# Design review: a minibinder against SdhE

The target is the FAD assembly factor SdhE from Hyphomicrobiales.

Target sequence: MDMESDAHTVRLRRLKFRAWHRGIREMDLIFGRFADARLAELDEADLAAFEVLLDEQDKDVFSWYCGEVPLPPEHDTPFFAKLRAFPVHQM

Starting sequence of the 65-residue minibinder: QSRIERIIRRHRRIIRSFLRAIRRAREEGDEEGEEEIRVLRRILIRYIRRLIKKIIEVEEEEAQQ

A model of the two together, with the target as the first chain:
């Protein structure tokens, strides 16, 4: 119980860190602002999908995000739809 | 198309506000802030392009019916 709660907290902290420390600034903002706003609301399926996507190269993720390259089936998830719908560009 | 033009006009004001914010950050010597705003502007432009592409796809599907 407490170990499971502690592991979840560590997982979210690690996810937020990974989201903000990308190889290109576009992905810093896309992942990082999303994580700041939505990370605590994500269920297990969304968290797992986020972790899998964070393992991809930023150039690929950004091209999928923009719709310049078709989204691979393994990333065609409710999580990716939430990421794309999030208004990162709003100041 | 008229719908696409309205979307562009609505977002043109937002894009101009980014340009003003970039200028202000540059005048204040805020290099990190200026870069962040430029990145956000690029993301916005890609968002607008995706929205327009989606509208075109829907209109093409309707025209084929």
């Amino acid at each position: 119980m407490d170990m499971e709660s502690d592991a979840h907290t560590v997982r979210l902290r690690r996810l937020k860190f990974r989201a903000w420390h990308r190889g290109i600034r576009e992905m810093d903002l896309i992942f990082g602002r999303f994580a700041d706003a939505r990370l605590a609301e994500l269920d297990e399926a969304d968290l797992a999908a986020f972790e899998v996507l964070l393992d991809e190269q930023d150039k690929d993720v950004f091209s999928w995000y923009c719709g310049e390259v078709p989204l691979p089936p393994e990333h065609d998830t409710p999580f990716f739809a939430k990421l794309r719908a999030f208004p990162v560009h709003q100041m | 198309q008229s719908r696409i033009e309205r979307i562009i006009r609505r977002h043109r004001r937002i894009i101009r506000s980014f340009l003003r914010a970039i200028r202000r950050a540059r005048e204040e010597g805020d290099e990190e802030g200026e870069e962040e705003i430029r990145v956000l502007r690029r993301i916005l432009i890609r968002y607008i392009r995706r929205l327009i592409k989606k509208i075109i796809e829907v209109e093409e599907e309707e025209a084929q019916q």

Every structure and outcome here reflects a computed view of the interface, not an experimental measurement.

## 1. E36D+L40F

E36D+L40F is disfavored by the calculation against the starting design, which serves as the first reference. The replacements shorten an acid and turn a leucine into an aromatic residue on the binder's second helix. Neither design is placed reliably on the target, so contacts cannot explain the result.

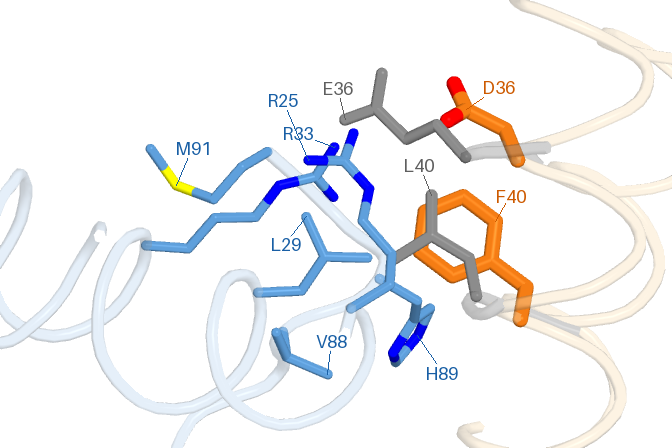
L40F and E36D, with old side chains gray, new ones orange, and target residues including Arg25, Leu29, Arg33 and Val88 blue. Only one of the repeated predictions is pictured each time, with dashes for its possible hydrogen bonds; the description keeps to bonds found in a majority of the models.

## 2. E36D+V39H

With E36D+V39H, the calculation again prefers the reference. The shorter acid now accompanies a polar ring in place of a small hydrophobic side chain on helix 2. The binding mode stays uncertain, and E36D, lacking a test on its own, cannot take the blame.

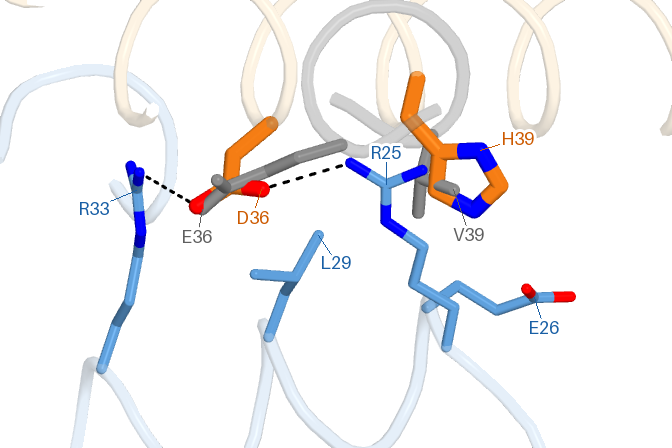
V39H and E36D beside target Arg25, Glu26, Leu29 and Arg33.

## 3. F18Y+L40Y+I43V

The mutant F18Y+L40Y+I43V is disfavored. It puts a hydroxyl-bearing ring on each helix and trims binder Ile43. Burying hydroxyls without partners is generally costly, but there is no dependable complex in which to check that idea.

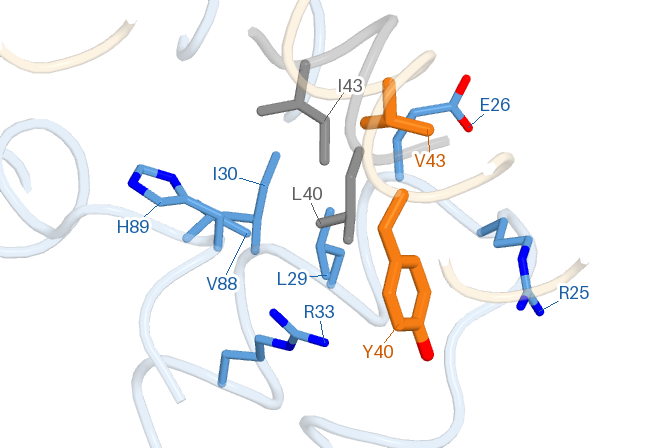
L40Y and I43V with target residues including Glu26, Leu29, Ile30 and Val88.

## 4. F18Y+R42I+L44A+R50I

F18Y+R42I+L44A+R50I also comes out less favored than the reference. Helix 2 trades two arginines for branched hydrophobic residues and loses bulk at position 44, while helix 1 gains a hydroxyl. The binder still finds no convincing placement.

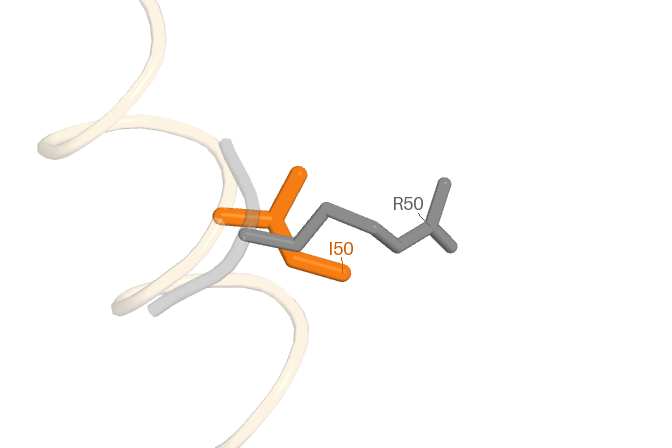
R50I, with the old binder laid onto the new pose and no target residue near enough to draw.

## 5. F18W+R42N+R46L

For F18W+R42N+R46L, the calculation is unfavorable. The ring at binder position 18 grows, and helix 2 gives up two positive charges for an amide and a leucine. With the docking unresolved, the cause remains open.

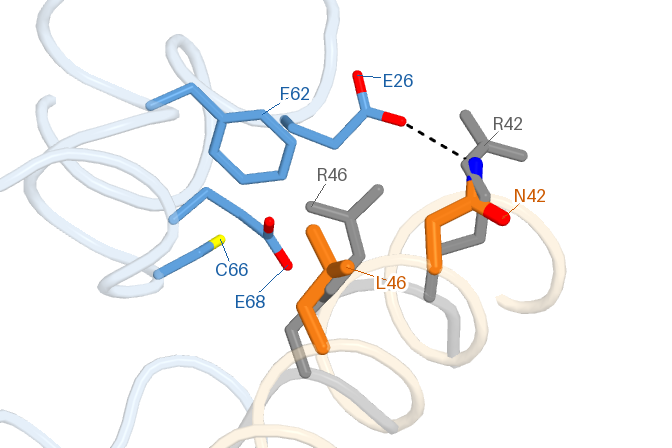
R46L and R42N near target Glu26, Phe62, Cys66 and Glu68.

## 6. I43Y+R46N+Y47N

I43Y+R46N+Y47N is disfavored, leaving the starting design as the reference. An aromatic ring enters the middle of helix 2, and two large side chains a turn away become short amides. No trustworthy contacts are available to interpret.

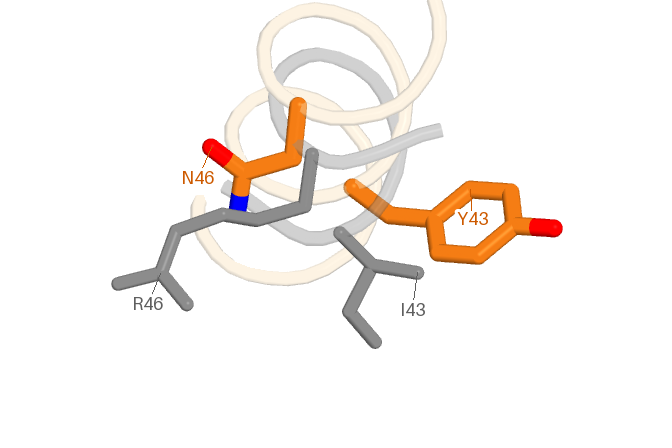
I43Y and R46N, with the old binder overlaid on the new pose and no target residue in range.

## 7. R50A+E62D

R50A+E62D is strongly favored by the calculation and becomes the reference. The binder now has a well-defined position, with its Ala50 on helix 2 resting against the target's Gly67 and Glu68 loop. Binder Asp62, near the end of that helix, makes no lasting contact.

A methyl group plausibly lets the helix approach the loop where a long arginine would not. The two replacements arrive together, however, so the credit cannot be assigned to alanine alone.

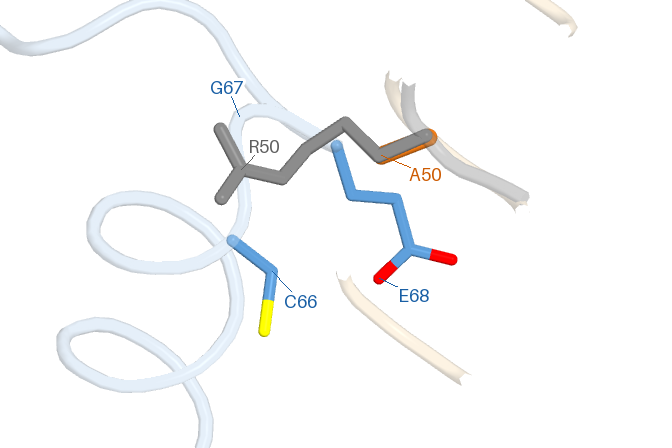
R50A beside target Cys66, Gly67 and Glu68, with the old binder laid onto the new pose.

## 8. V39Y+R42K+A50M

V39Y+R42K+A50M is heavily disfavored. In the reference, binder Val39 nestles against target Arg25, Glu26 and Leu29, binder Arg42 forms a salt bridge with target Glu26, and binder Ala50 meets the loop. The mutant loses its reliable placement altogether. Lysine keeps the charge, so crowding by tyrosine or methionine is a reasonable suspicion, though lysine's shorter reach could also matter.

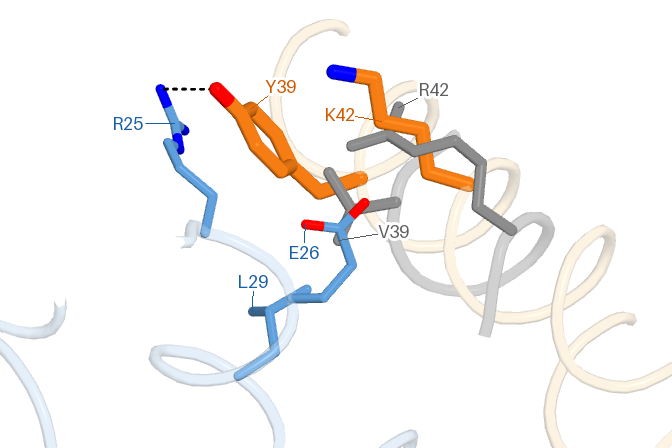
V39Y and R42K with target Arg25, Glu26 and Leu29.

## 9. R24Q+I55S

R24Q+I55S leaves the calculation essentially unmoved and is not carried forward. It removes a charge from helix 1 and a hydrophobic side chain from helix 2. Neither position engages the target consistently before or after, which fits the neutral outcome.

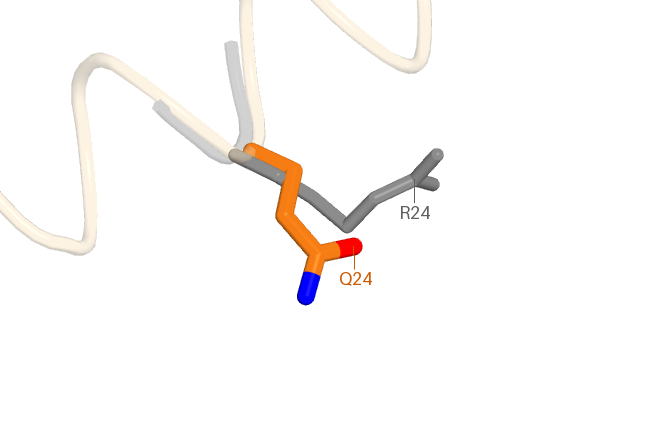
R24Q, with no target residue close enough to show.

## 10. I7V+H11Y+R13N+Y47I

The combination I7V+H11Y+R13N+Y47I is favored, and all four replacements enter the reference. On helix 2, Ile47 keeps the contact that Tyr47 makes with target Cys66. The three helix 1 positions have no steady hold on the target in either design. A compact aliphatic group may suit the cysteine better than a phenol, but these unchanged contacts do not establish why the mutant improves.

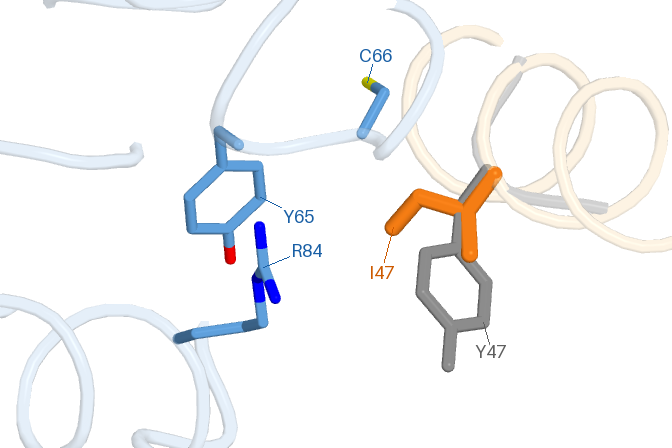
Y47I next to target Tyr65, Cys66 and Arg84.

## 11. I14M+R26I+I47L

I14M+R26I+I47L wins the calculation's favor and takes over as reference. Where binder Ile14 has no stable partner, Met14 on helix 1 lies against target Tyr65 and Arg84, perhaps because its unbranched chain reaches farther. Binder Leu47 stays on target Cys66, and binder position 26 remains outside the interface.

The binder also shifts. Its Tyr11 gains a hydrogen bond to the backbone of target Cys66, and its Ser17 bonds to target His89 and the Val88 backbone. In exchange, binder Phe18, Glu36 and Leu40 lose contacts with target His89, Arg25 and Val88, respectively. The benefit may come from this whole rearrangement.

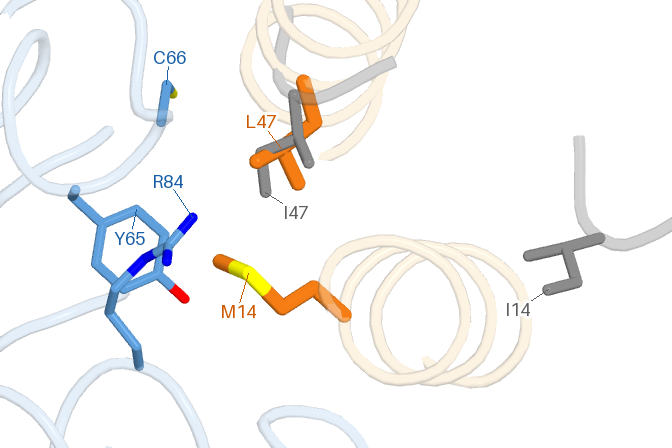
I47L and I14M around target Tyr65, Cys66 and Arg84.

## 12. M14P+A21I+A50S

M14P+A21I+A50S is sharply disfavored. Binder Pro14 loses target Tyr65 and only grazes Arg84, and proline tends to disrupt a helix, making it a likely contributor.

Other contacts actually grow. Binder Ile21 reaches target Val88 as well as His89, binder Ser50 hydrogen-bonds to the target Cys66 backbone, and the backbone of binder Arg10 bonds to target Arg84. New contacts alone do not make a better design.

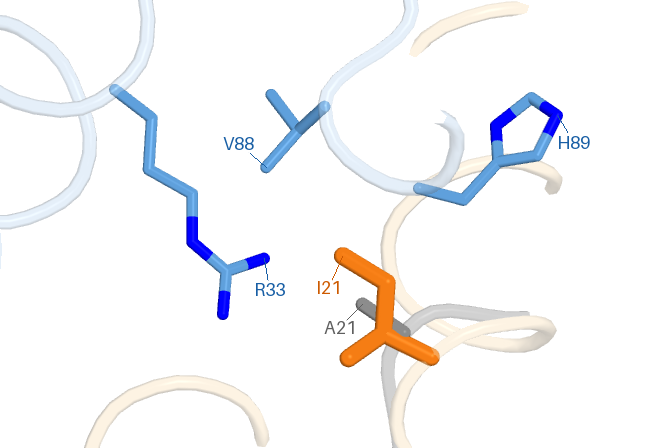
A21I with target Arg33, Val88 and His89.

## 13. R10E+R24Q

R10E+R24Q is favored by the calculation, and both helix 1 replacements are kept. Binder Arg10 merely brushes the like-charged target Arg84, whereas Glu10 forms a salt bridge with it. Binder Gln24 exchanges the arginine's hydrogen bond to the target His89 backbone for one to the Gln90 backbone, and lies against both residues. Binder Ser17 and Ala21 also settle onto target Pro87 and Val88, respectively.

Charge complementarity is an appealing explanation. R24Q appears in neutral mutant 9, but that position is off the interface there, so it may well contribute here.

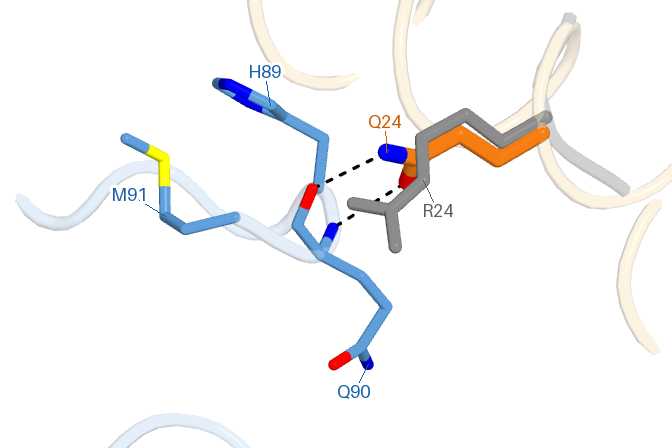
R24Q alongside target His89, Gln90 and Met91.

## 14. A21V+K54W

A21V+K54W is disfavored by a wide margin. Binder Val21 keeps target His89 but loses Val88, while Trp54 on helix 2, like the lysine before it, only skims target Gly67. Binder Ser17 and Phe18 gain contacts around target His89, but binder Glu10 loses its salt bridge and Met14 leaves target Tyr65 and Arg84. A branched residue at 21 may unsettle helix 1, although the tryptophan cannot be cleared.

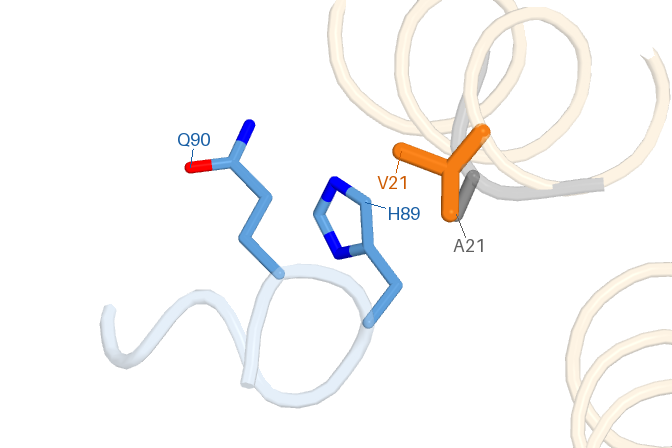
A21V near target His89 and Gln90, with the old binder superimposed on the new pose.

## 15. R20L+I55S+E57Q

For R20L+I55S+E57Q, the calculation is strongly unfavorable. Binder Leu20 on helix 1 drops the arginine's contact with target His89, while binder positions 55 and 57 remain unengaged. The binder moves, bringing its Met14, Leu40 and Leu47 against target His89, Val88 and Tyr65, respectively. Its Glu10 separates from target Arg84, and its Tyr11 from target Cys66. Those losses may explain the outcome, but which replacement triggers them is unclear.

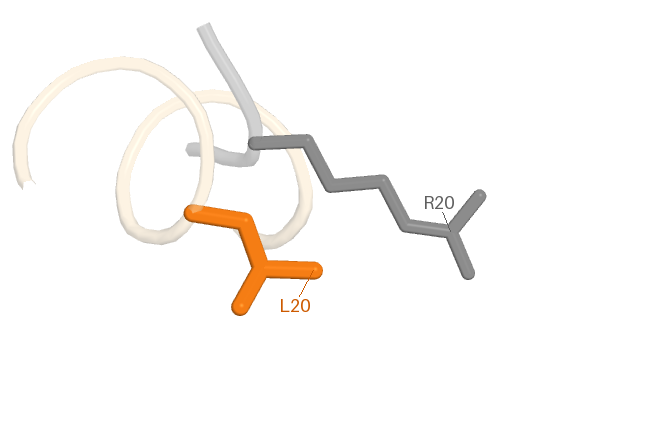
R20L, with the old binder laid onto the new pose and no target residue within drawing distance.

## 16. Q1P+R20L+V39A

Q1P+R20L+V39A is neither favored nor disfavored, so the reference stands. Pro1, at the binder's tip, has no persistent contact. Binder Leu20 keeps target His89 this time, suggesting that R20L alone does not account for mutant 15.

Binder Ala39 retains target Arg25 and Glu26 but lets go of Leu29, which binder Glu36 picks up. Binder Gln24 moves its hydrogen bond from the target Gln90 backbone to that of His89, and binder Ala21 loses target Val88. These exchanges appear roughly to balance.

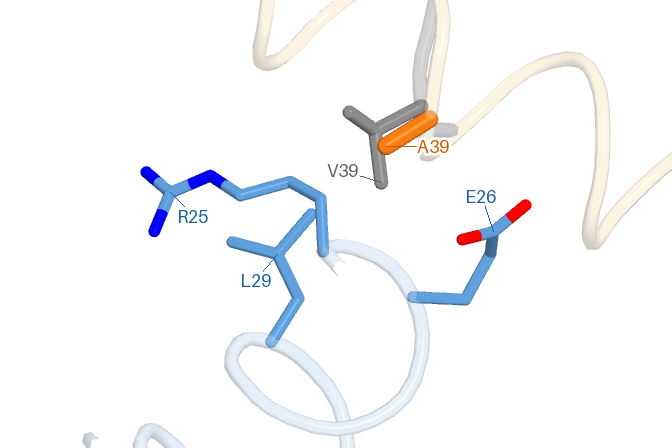
V39A facing target Arg25, Glu26 and Leu29.

## 17. Y11S+A21K+R42M+A50G

Y11S+A21K+R42M+A50G is disfavored by the calculation. Binder Ser11 loses the tyrosine's packing and hydrogen bond at target Cys66. Binder Met42 still meets target Glu26 but cannot form a salt bridge, binder Lys21 keeps only target His89, and binder Gly50 remains in glancing contact.

As the binder shifts, its Ser17 and Phe18 gain contacts around target His89 while its Glu10 and Met14 lose their partners. This resembles mutant 14, which also enlarges position 21, but any of the four replacements could contribute.

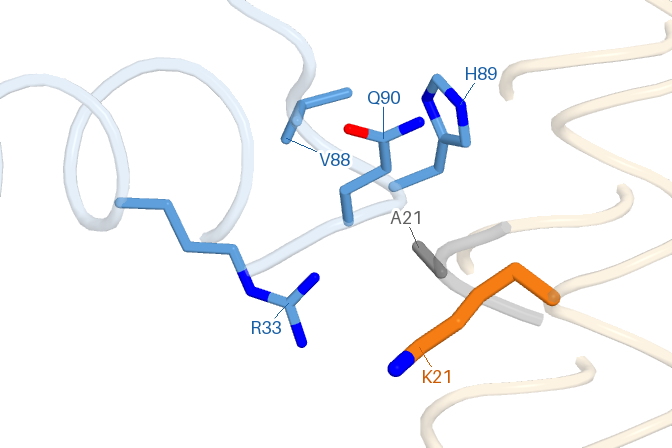
A21K among target Arg33, Val88, His89 and Gln90.

## The resulting design

Mutant 13 is the best overall, strongly favored over the start and with a confidently predicted interface. It carries I7V+R10E+H11Y+R13N+I14M+R24Q+R26I+Y47L+R50A+E62D.

Final sequence: QSRIERVIREYRNMIRSFLRAIRQAIEEGDEEGEEEIRVLRRILIRLIRALIKKIIEVEEEDAQQ

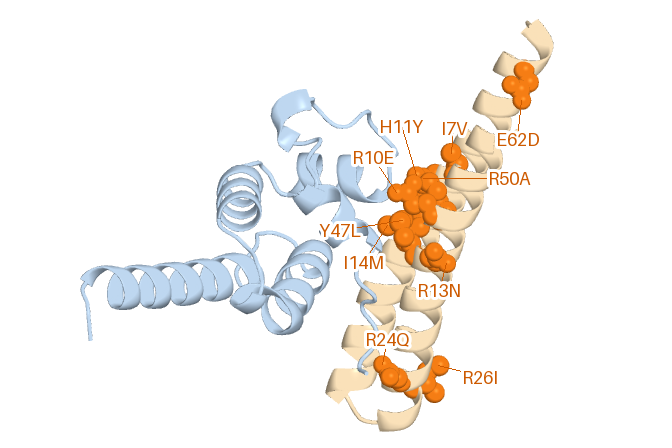
The final complex, with the target pale blue, the binder pale orange and side chains that differ from the start as orange spheres.

## What the predictions favor against SdhE

On helix 1, the predictions favor an acid at 10 opposite target Arg84, a tyrosine at 11 reaching the target Cys66 backbone, and a flexible hydrophobic residue at 14 against target Tyr65 and Arg84. Every disfavored mutant from 12 onward loses part of this group. Binder Phe18 spans target Tyr65 and Val88. The target loop from Pro87 to Gln90 is met by a small hydrogen-bonding residue at binder position 17, alanine at 21 and glutamine at 24, with arginine or, in one setting, leucine at 20.

On helix 2, the favored pattern is a hydrophobic strip edged by complementary charges. Binder Val39, Leu40 and Ile43 cover the patch around target Leu29, Ile30 and Phe62, and an aliphatic residue at 47 covers target Cys66. Binder Glu35, Glu36, Arg42 and Arg46 pair with target Arg25, Arg33, Glu26 and Glu68, respectively. Alanine at 50 sits beside the target's Gly67 loop.

The binder changes to avoid are larger side chains at 21 or 50, rings at 39, proline at 14, and loss of Tyr11 or Arg42. Every mutant combines several replacements, so these preferences are inferences from predicted complexes, and none is an isolated effect.